# Mutations in a minibinder against a Mycobacteriales nuclease

Target, a nuclease from Mycobacteriales: MAATAVLAATILGSASTACTASHADPDTATTTATVLRIVDGDTVDVVDDTRARLRLRLLGIDTPETKKPGYSVGCWGPQATEFARENLAGQRVSVVTDPTQDLHDRYGRTLAYLDKPGNWDYSVEAARAGAARAYVYENSPVARAPQIAAAEDEAKQAGRGLWGPPCNGHTESYPVK

Starting binder: QYNPYDPNSPLYQIYLEMMDILRRPGPTPYDYDRLGELFDEAEKNPEARAMLDEVERVIRSRR

Co-folded model of the target and the binder:
């Protein structure tokens, strides 16, 4: 039990250390950028603290199409954009890459999650609100896909956003005359 | 050419609007959308880079 005093000292300092590890302060140490512009519900521009302005494609979600020439605006597309605007514009965020995914897409956008202080994951919360669908590109789920999918299921069950009236889960854009 | 003191310069007018937004004590989400539009417009002119670097520095200083 003297060895458990080591346990108690190191490990009870470890309980404090475990609290310290779980008490990483997301308010100041984790933010890396300021959101500048909402392009749409899954695409934003940020000013990174150390780099020039970046265009981000937000991982693990897809929002209804709003800007495809010759096609209708997808149901809930404008509302998804407004959700992003209300929650992200001008705010401090952490830009978090996913090591299981490419860093950039073919258009030069950075593939990333956006986290706000207080353990707030934009992709998860957009899905939870019914502002975005969970999205898997080419059978390659993002690392946070389980959390995003669970949030989407919650939105479906509650009939939130794109899952409720008037869209009722139908957000396809169609060719217009 | 960019001239920060020429009120008729298109880049100077863009700069003034960006800085007006950034001086506000609480810019709205739509103010930030306008800022982004101004960045896109200014970036069409290669002479704007120094101005845009300054505006980005001001944005970083507000964190």
């Amino acid at each position: 039990m003297a060895a458990t005093a080591v346990l108690a000292a190191t490990i009870l300092g470890s309980a404090s250390t475990a609290c310290t590890a779980s008490h990483a302060d997301p308010d100041t140490a984790t933010t890396t950028a300021t959101v500048l512009r909402i392009v749409d519900g899954d695409t934003v521009d940020v000013v990174d603290d150390t780099r020039a302005r970046l265009r981000l494609r937000l991982l693990g979600i897809d929002t209804p199409e709003t800007k495809k020439p010759g096609y209708s605006v997808g149901c809930w597309g404008p509302q998804a954009t407004e959700f992003a605007r209300e929650n992200l514009a001008g705010q401090r965020v952490s830009v978090v890459t996913d090591p299981t995914q490419d860093l950039h897409d073919r258009y030069g956008r950075t593939l990333a999650y956006l986290d706000k202080p207080g353990n707030w994951d934009y992709s998860v919360e957009a899905a939870r609100a019914g502002a975005a669908r969970a999205y898997v590109y080419e059978n390659s789920p993002v690392a946070r896909a389980p959390q995003i999918a669970a949030a989407e299921d919650e939105a479906k069950q509650a009939g939130r956003g794109l899952w409720g009236p008037p869209c009722n889960g139908h957000t396809e854009s169609y060719p217009v005359k | 050419q960019y001239n920060p003191y020429d009120p008729n310069s298109p880049l100077y007018q863009i700069y003034l609007e960006m800085m007006d937004i950034l001086r506000r004590p609480g810019p709205t989400p739509y103010d930030y959308d306008r800022l982004g539009e101004l960045f896109d417009e200014a970036e069409k002119n290669p002479e704007a880079r120094a101005m845009l670097d300054e505006v980005e520095r001001v944005i970083r200083s507000r964190r």

All structures and binding outcomes here were computed, not measured.

## D33K, E56D, I59A

With D33K, E56D and I59A applied, predicted binding went down sharply. In the starting template, Asp33 formed a salt bridge with target Arg85 and a hydrogen bond to the target's Ile38 backbone. Binder Glu56 touched target Val47, and binder Ile59 rested against target Thr34 and Val47. The mutant could not be placed reliably. Lysine may have been repelled by Arg85, but the shortened side chains could also have contributed.

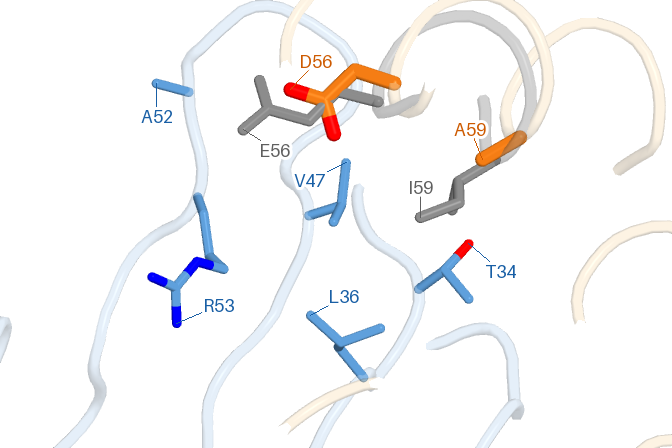
E56D and I59A overlaid on the template's pose near target Thr34, Val47 and Arg53, with old side chains gray, new ones orange and target residues blue. Here and below, any dashes link polar atoms that lie close in one sampled model; a bond that most other predictions lack is treated as absent in the text.

## L35D, E43H

The binder was altered by L35D and E43H, and its predicted grip loosened greatly. In the template's second helix, Leu35 lay against target Leu36 and Glu43 paired with target Arg53. No dependable pose emerged. Putting a charge beside a leucine and removing an arginine's acidic partner were both plausible costs.

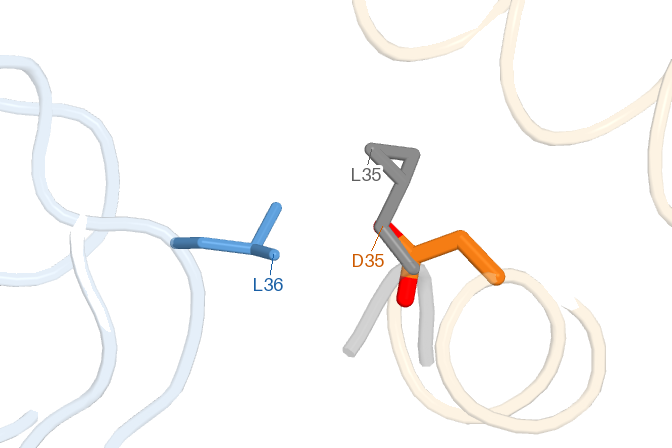
L35D overlaid on the template's pose beside target Leu36.

## T28G, D33E, G36M

Given T28G, D33E and G36M, the model expected much diminished binding. The binder's loop residue Thr28 had no lasting target contact, and its Gly36 only grazed target Leu36 and Arg37. The mutant's placement was uncertain. Methionine may have crowded that close approach, while glutamate, although still acidic, may have been too long to reproduce the bonds of binder Asp33.

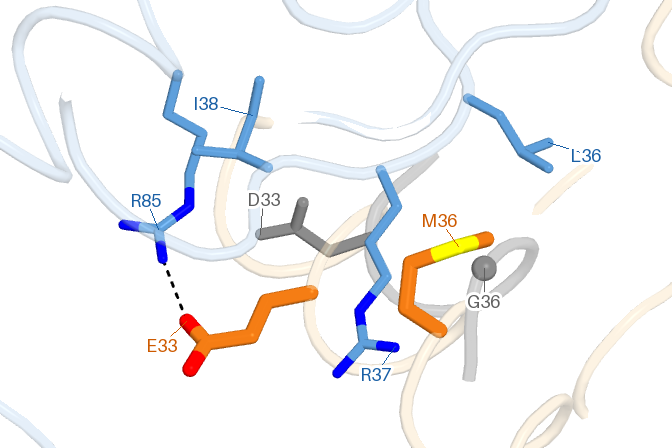
D33E and G36M near target Leu36, Arg37, Ile38 and Arg85.

## L35F, E56R

The L35F, E56R form was predicted to grip the target far less tightly. It replaced the binder's contacts with target Leu36 and Val47, respectively, and had no trustworthy pose. Phenylalanine may have fitted poorly where leucine sat, and arginine brought positive charge near target Arg53.

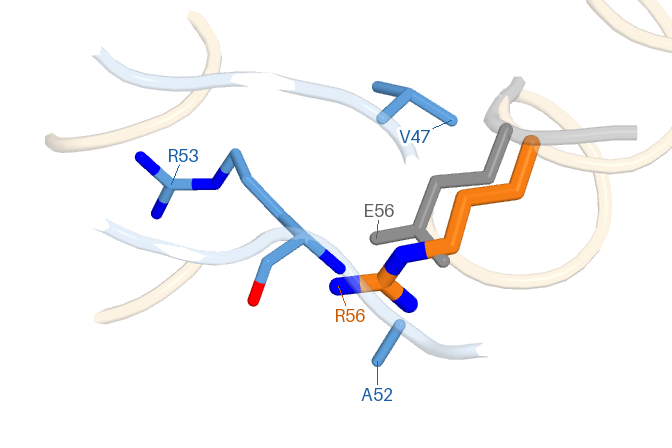
E56R overlaid on the template's pose near target Val47, Ala52 and Arg53.

## Y32R, F39Y, E43M

The combination of Y32R, F39Y and E43M impaired predicted binding. Binder Tyr32 had covered target Ala89 and Gly90, and binder Phe39 had leaned on target Leu36 and Arg53. With no settled pose, the cause stayed open, though methionine could not replace binder Glu43's salt bridge to Arg53.

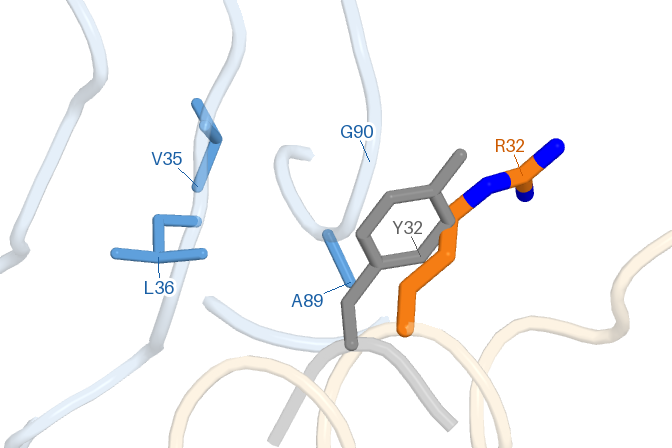
Y32R near target Val35, Leu36, Ala89 and Gly90.

## F39L, E43D, L52V

The predicted affinity of the F39L, E43D, L52V mutant came out ahead of the template's. Binder Leu39 kept phenylalanine's contact with target Arg53 but lost that with target Leu36. Binder Asp43 preserved the salt bridge to Arg53, and binder Val52 brushed this arginine, where leucine had made no steady contact.

Binder Glu56 also traded its contact with target Val47 for a salt bridge to Arg53, while binder Arg60 lost a hydrogen bond to the target's Asp49 backbone. The smaller side chains may have let acids gather around Arg53, though no single mutation could be credited. This mutant became the template.

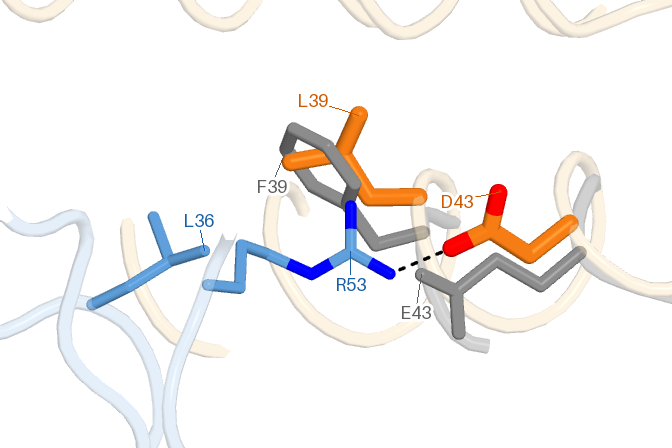
F39L and E43D beside target Leu36 and Arg53.

## D40E, I59V

When D40E and I59V were applied, predicted binding went up substantially. Binder Asp40 had formed salt bridges with target Arg37, Arg53 and Arg55. Glu40 kept those to Arg37 and Arg55, and remained near the like-charged target Asp45. In the binder's third helix, Val59 retained isoleucine's contacts with target Thr34 and Val47.

Elsewhere, binder Asp33 gained a salt bridge to target Arg37 and contact with target Ile38, and binder Glu37 settled against Arg37. Binder Arg63 lost its salt bridge to target Asp49. The gain may have come from better seating of the second helix around Arg37. Both mutations were carried forward.

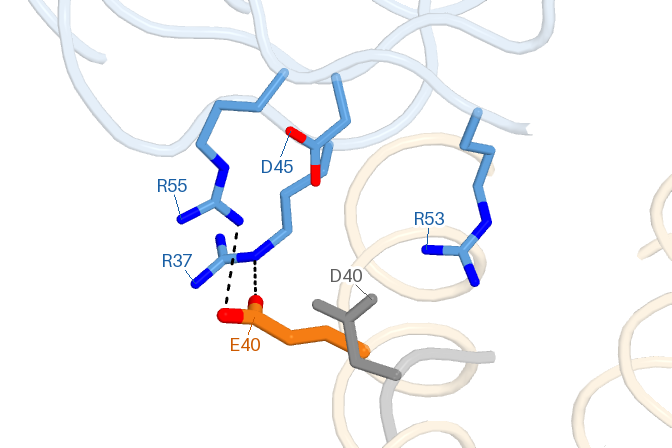
D40E among target Arg37, Asp45, Arg53 and Arg55.

## Y32I, R60V

Y32I and R60V altered the binder next, and its modelled grip was much loosened. Template Tyr32 spanned target Leu36, Ala89 and Gly90. Template Arg60 lay along target Val47 and Asp49 and hydrogen-bonded to the backbone of target Asp48 and Arg51. The mutant could not be positioned with confidence. Isoleucine lacked the ring's broad face, and valine lacked arginine's reach and side-chain hydrogen-bond donors.

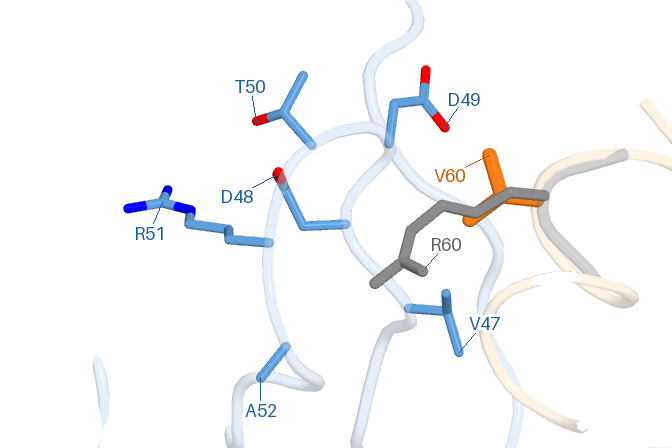
R60V overlaid on the template's pose beside the target stretch from Val47 to Ala52.

## L35M, E40A, E56L

For L35M, E40A and E56L, the model expected greatly diminished binding. No reliable pose showed whether binder Met35 still met target Leu36. The other mutations removed the acids that paired with target Arg37 and Arg55 (binder Glu40) and target Arg53 (binder Glu56), a likely cost on such a basic surface.

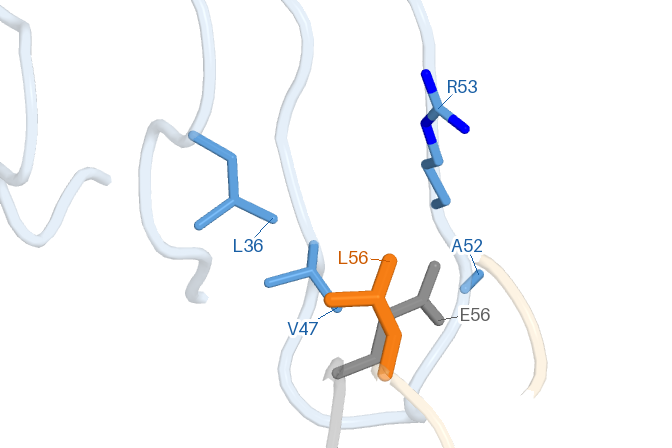
E56L near target Leu36, Val47, Ala52 and Arg53.

## D33E, L39Y

The D33E, L39Y form gripped the target much less tightly in the prediction, and its pose was unresolved. Template Asp33 linked target Arg37, Arg85 and the Ile38 backbone, an arrangement that an extra methylene might disturb. Tyrosine also put a ring where binder Leu39 met target Arg53. Either mutation could have been responsible.

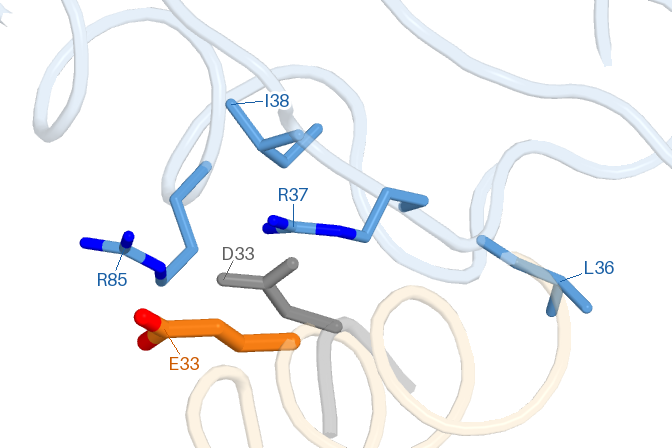
D33E overlaid on the template's pose near target Arg37, Ile38 and Arg85.

## D33Y, L35F, R63E

Together, D33Y, L35F and R63E severely impaired predicted binding. Glutamate could in principle have relieved the repulsion between the binder's terminal Arg63 and target Arg92, but no credible pose showed this. Tyrosine removed the binder's acid between target Arg37 and Arg85, and phenylalanine added bulk beside target Leu36, possibly outweighing any relief.

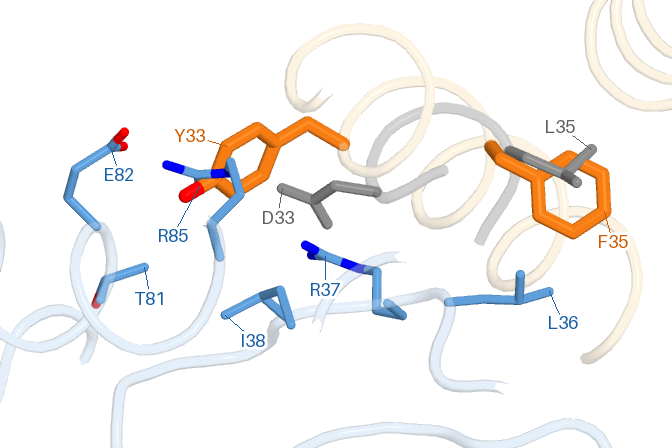
D33Y and L35F overlaid on the template's pose near target Leu36, Arg37, Ile38 and Arg85.

## G36A, R60M

Set against the template, the predicted affinity of the G36A, R60M mutant came out far behind. Its placement was again uncertain. Even a methyl group may have been too much where binder Gly36 skimmed target Leu36 and Arg37. Methionine offered length, but could not donate binder Arg60's hydrogen bonds to the backbone of target Asp48 and Arg51.

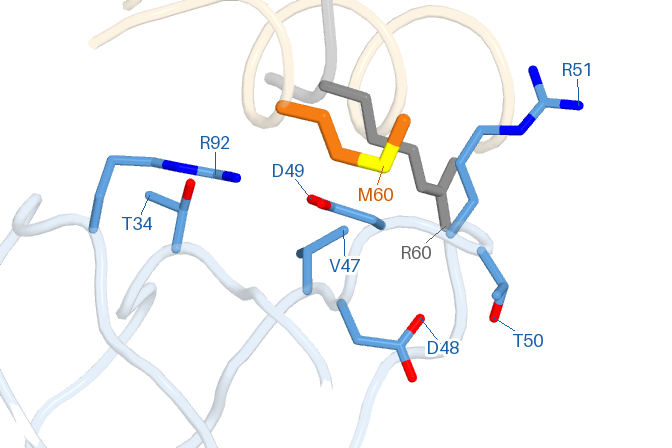
R60M near target Val47, Asp48, Asp49 and Arg51.

## E56K, R63N

With E56K and R63N applied, computed binding went down steeply. Binder Lys56 still touched target Val47 and reached target Arg51, hydrogen-bonding to its backbone, but glutamate's salt bridge to target Arg53 was gone. Binder Asn63 kept contact with target Arg92 without the like charge.

Binder Arg60 gained a salt bridge to target Asp49 but now lay near Arg92, and binder Glu40 touched Arg53. Meanwhile, binder Asp33 lost its Arg37 salt bridge and its packing against Ile38, and binder Leu35 left target Leu36. The new contacts apparently did not make up for these losses.

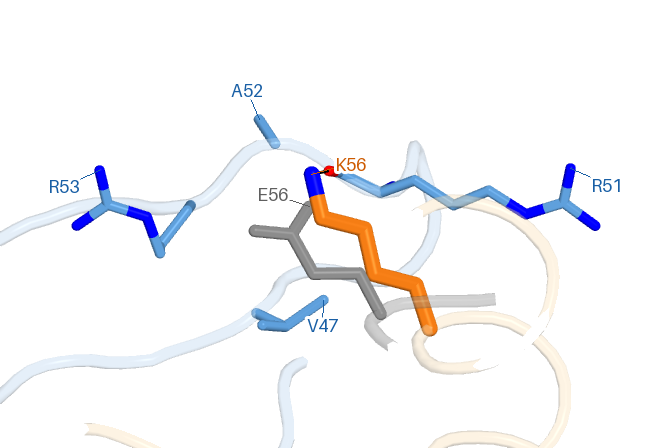
E56K near target Val47, Arg51, Ala52 and Arg53.

## P29A, E56D

The binder was altered by P29A and E56D, which loosened its predicted grip considerably. Binder Ala29 touched target Arg85 as proline had. Binder Asp56 kept the salt bridge to target Arg53 but no longer reached target Val47.

Although binder Leu39 gained contact with target Leu36, binder Asp33 lost its Arg37 salt bridge and both its hydrogen bond and packing with Ile38. Either the shorter acid or the loss of proline's rigidity may have shifted the binder.

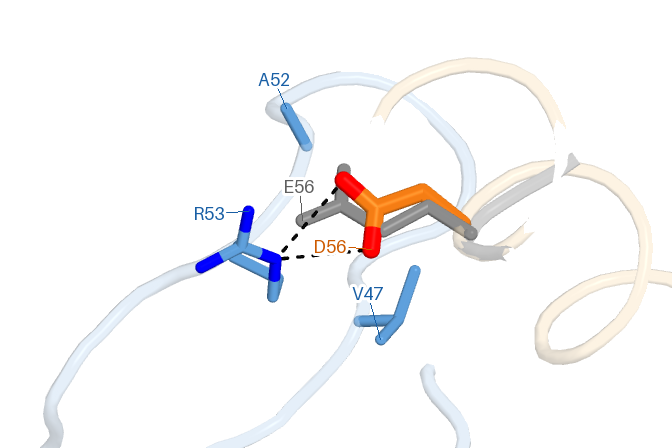
E56D near target Val47, Ala52 and Arg53.

## G26S, E47N, R57D

Given G26S, E47N and R57D, the model expected improved binding. None of these binder positions, one in a loop and the others in the third helix, had steady target contact before or after. Elsewhere, binder Val59 gained contact with target Leu36, and binder Arg63 recovered its salt bridge to target Asp49. The contacts did not reveal how the mutations brought this about. The mutant became the template.

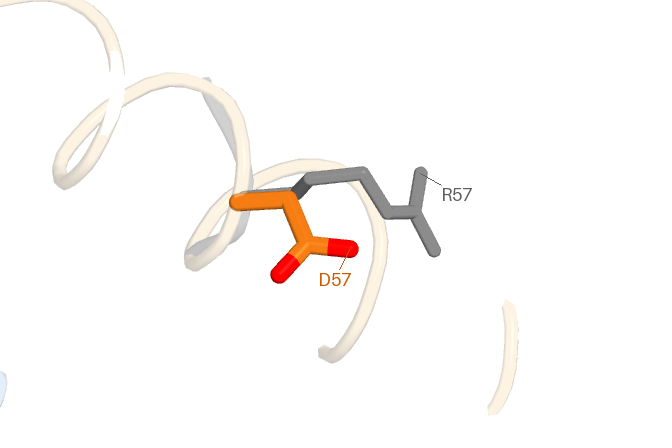
R57D, with no target residue close enough to be drawn.

## Y32L, D33L, E40Y

The Y32L, D33L, E40Y form was predicted to hold the target far less tightly and had no dependable pose. It gave up the binder's ring over target Ala89 and Gly90, along with the acids serving target Arg37, Arg55 and Arg85. Uncharged replacements probably suited these arginines poorly.

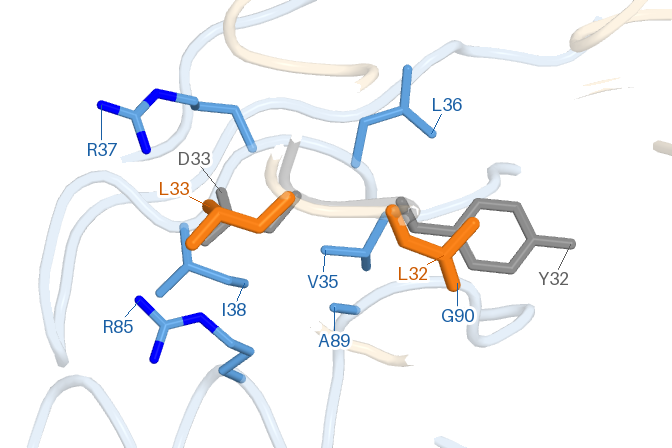
Y32L and D33L overlaid on the template's pose near target Leu36, Arg37, Arg85 and Ala89.

## Y32R, D33E, L39W

Combining Y32R, D33E and L39W heavily impaired predicted binding and left the pose undetermined. Arginine replaced the binder's ring against target Leu36, Ala89 and Gly90, glutamate lengthened the acid at target Ile38, and tryptophan added bulk beside target Arg53. Each could have disturbed the fit.

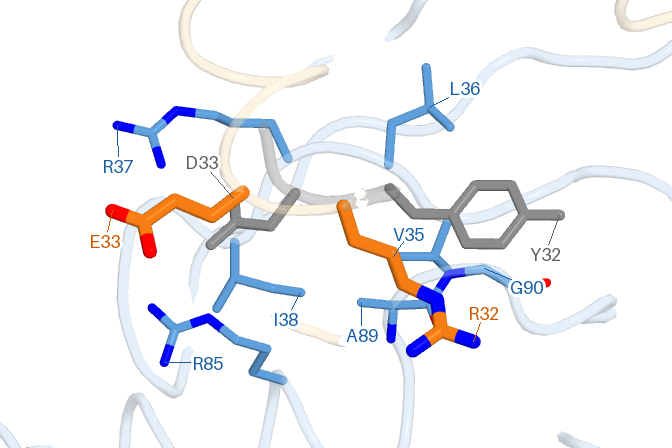
Y32R and D33E overlaid on the template's pose near target Leu36, Arg37, Ile38 and Arg85.

## The final design

The best design carried G26S, F39L, D40E, E43D, E47N, L52V, R57D and I59V. It had a confidently modelled interface and was predicted to bind far better than the start.

Final binder: QYNPYDPNSPLYQIYLEMMDILRRPSPTPYDYDRLGELLEEADKNPNARAMVDEVEDVVRSRR

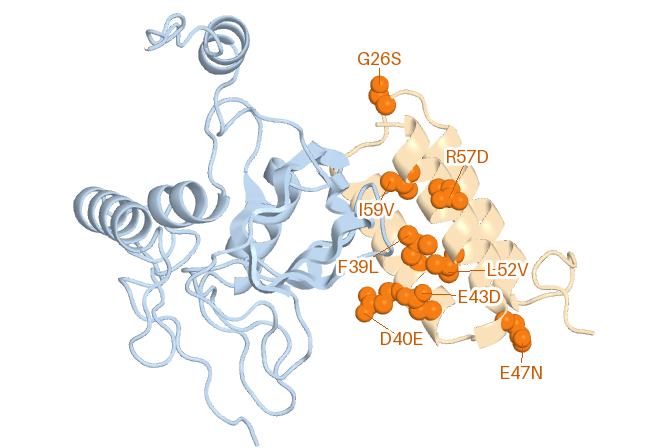
The final complex, with the target pale blue, the binder pale orange and side chains that differ from the start as orange spheres.

## What this target wants from a binder

The predictions favored acids facing the target's arginines: binder Asp33 at Arg37, Arg85 and the Ile38 backbone, Glu40 at Arg37 and Arg55, and Asp43 and Glu56 at Arg53. Length appeared to matter alongside charge, since every mutant with glutamate at 33 or aspartate at 56 fared much worse.

Around these, the favored binder set Pro29 and Tyr30 against target Arg85, with Tyr30 also hydrogen-bonding to target Glu82. Binder Tyr32 covered target Leu36, Ala89 and Gly90. Modest aliphatic side chains completed the packing: Leu35 at target Leu36, Leu39 at target Arg53, and Val59 at target Thr34, Leu36 and Val47. Binder Arg60 hydrogen-bonded to the backbone of target Asp48 and Arg51, and binder Arg63 paired with target Asp49.

The predictions disfavored neutral or basic replacements for the interface acids, added bulk at binder Gly36, tyrosine or tryptophan at 39, and replacement of Tyr32, Leu35 or Arg60. Every mutant combined several mutations, so these preferences remain inferences about individual positions.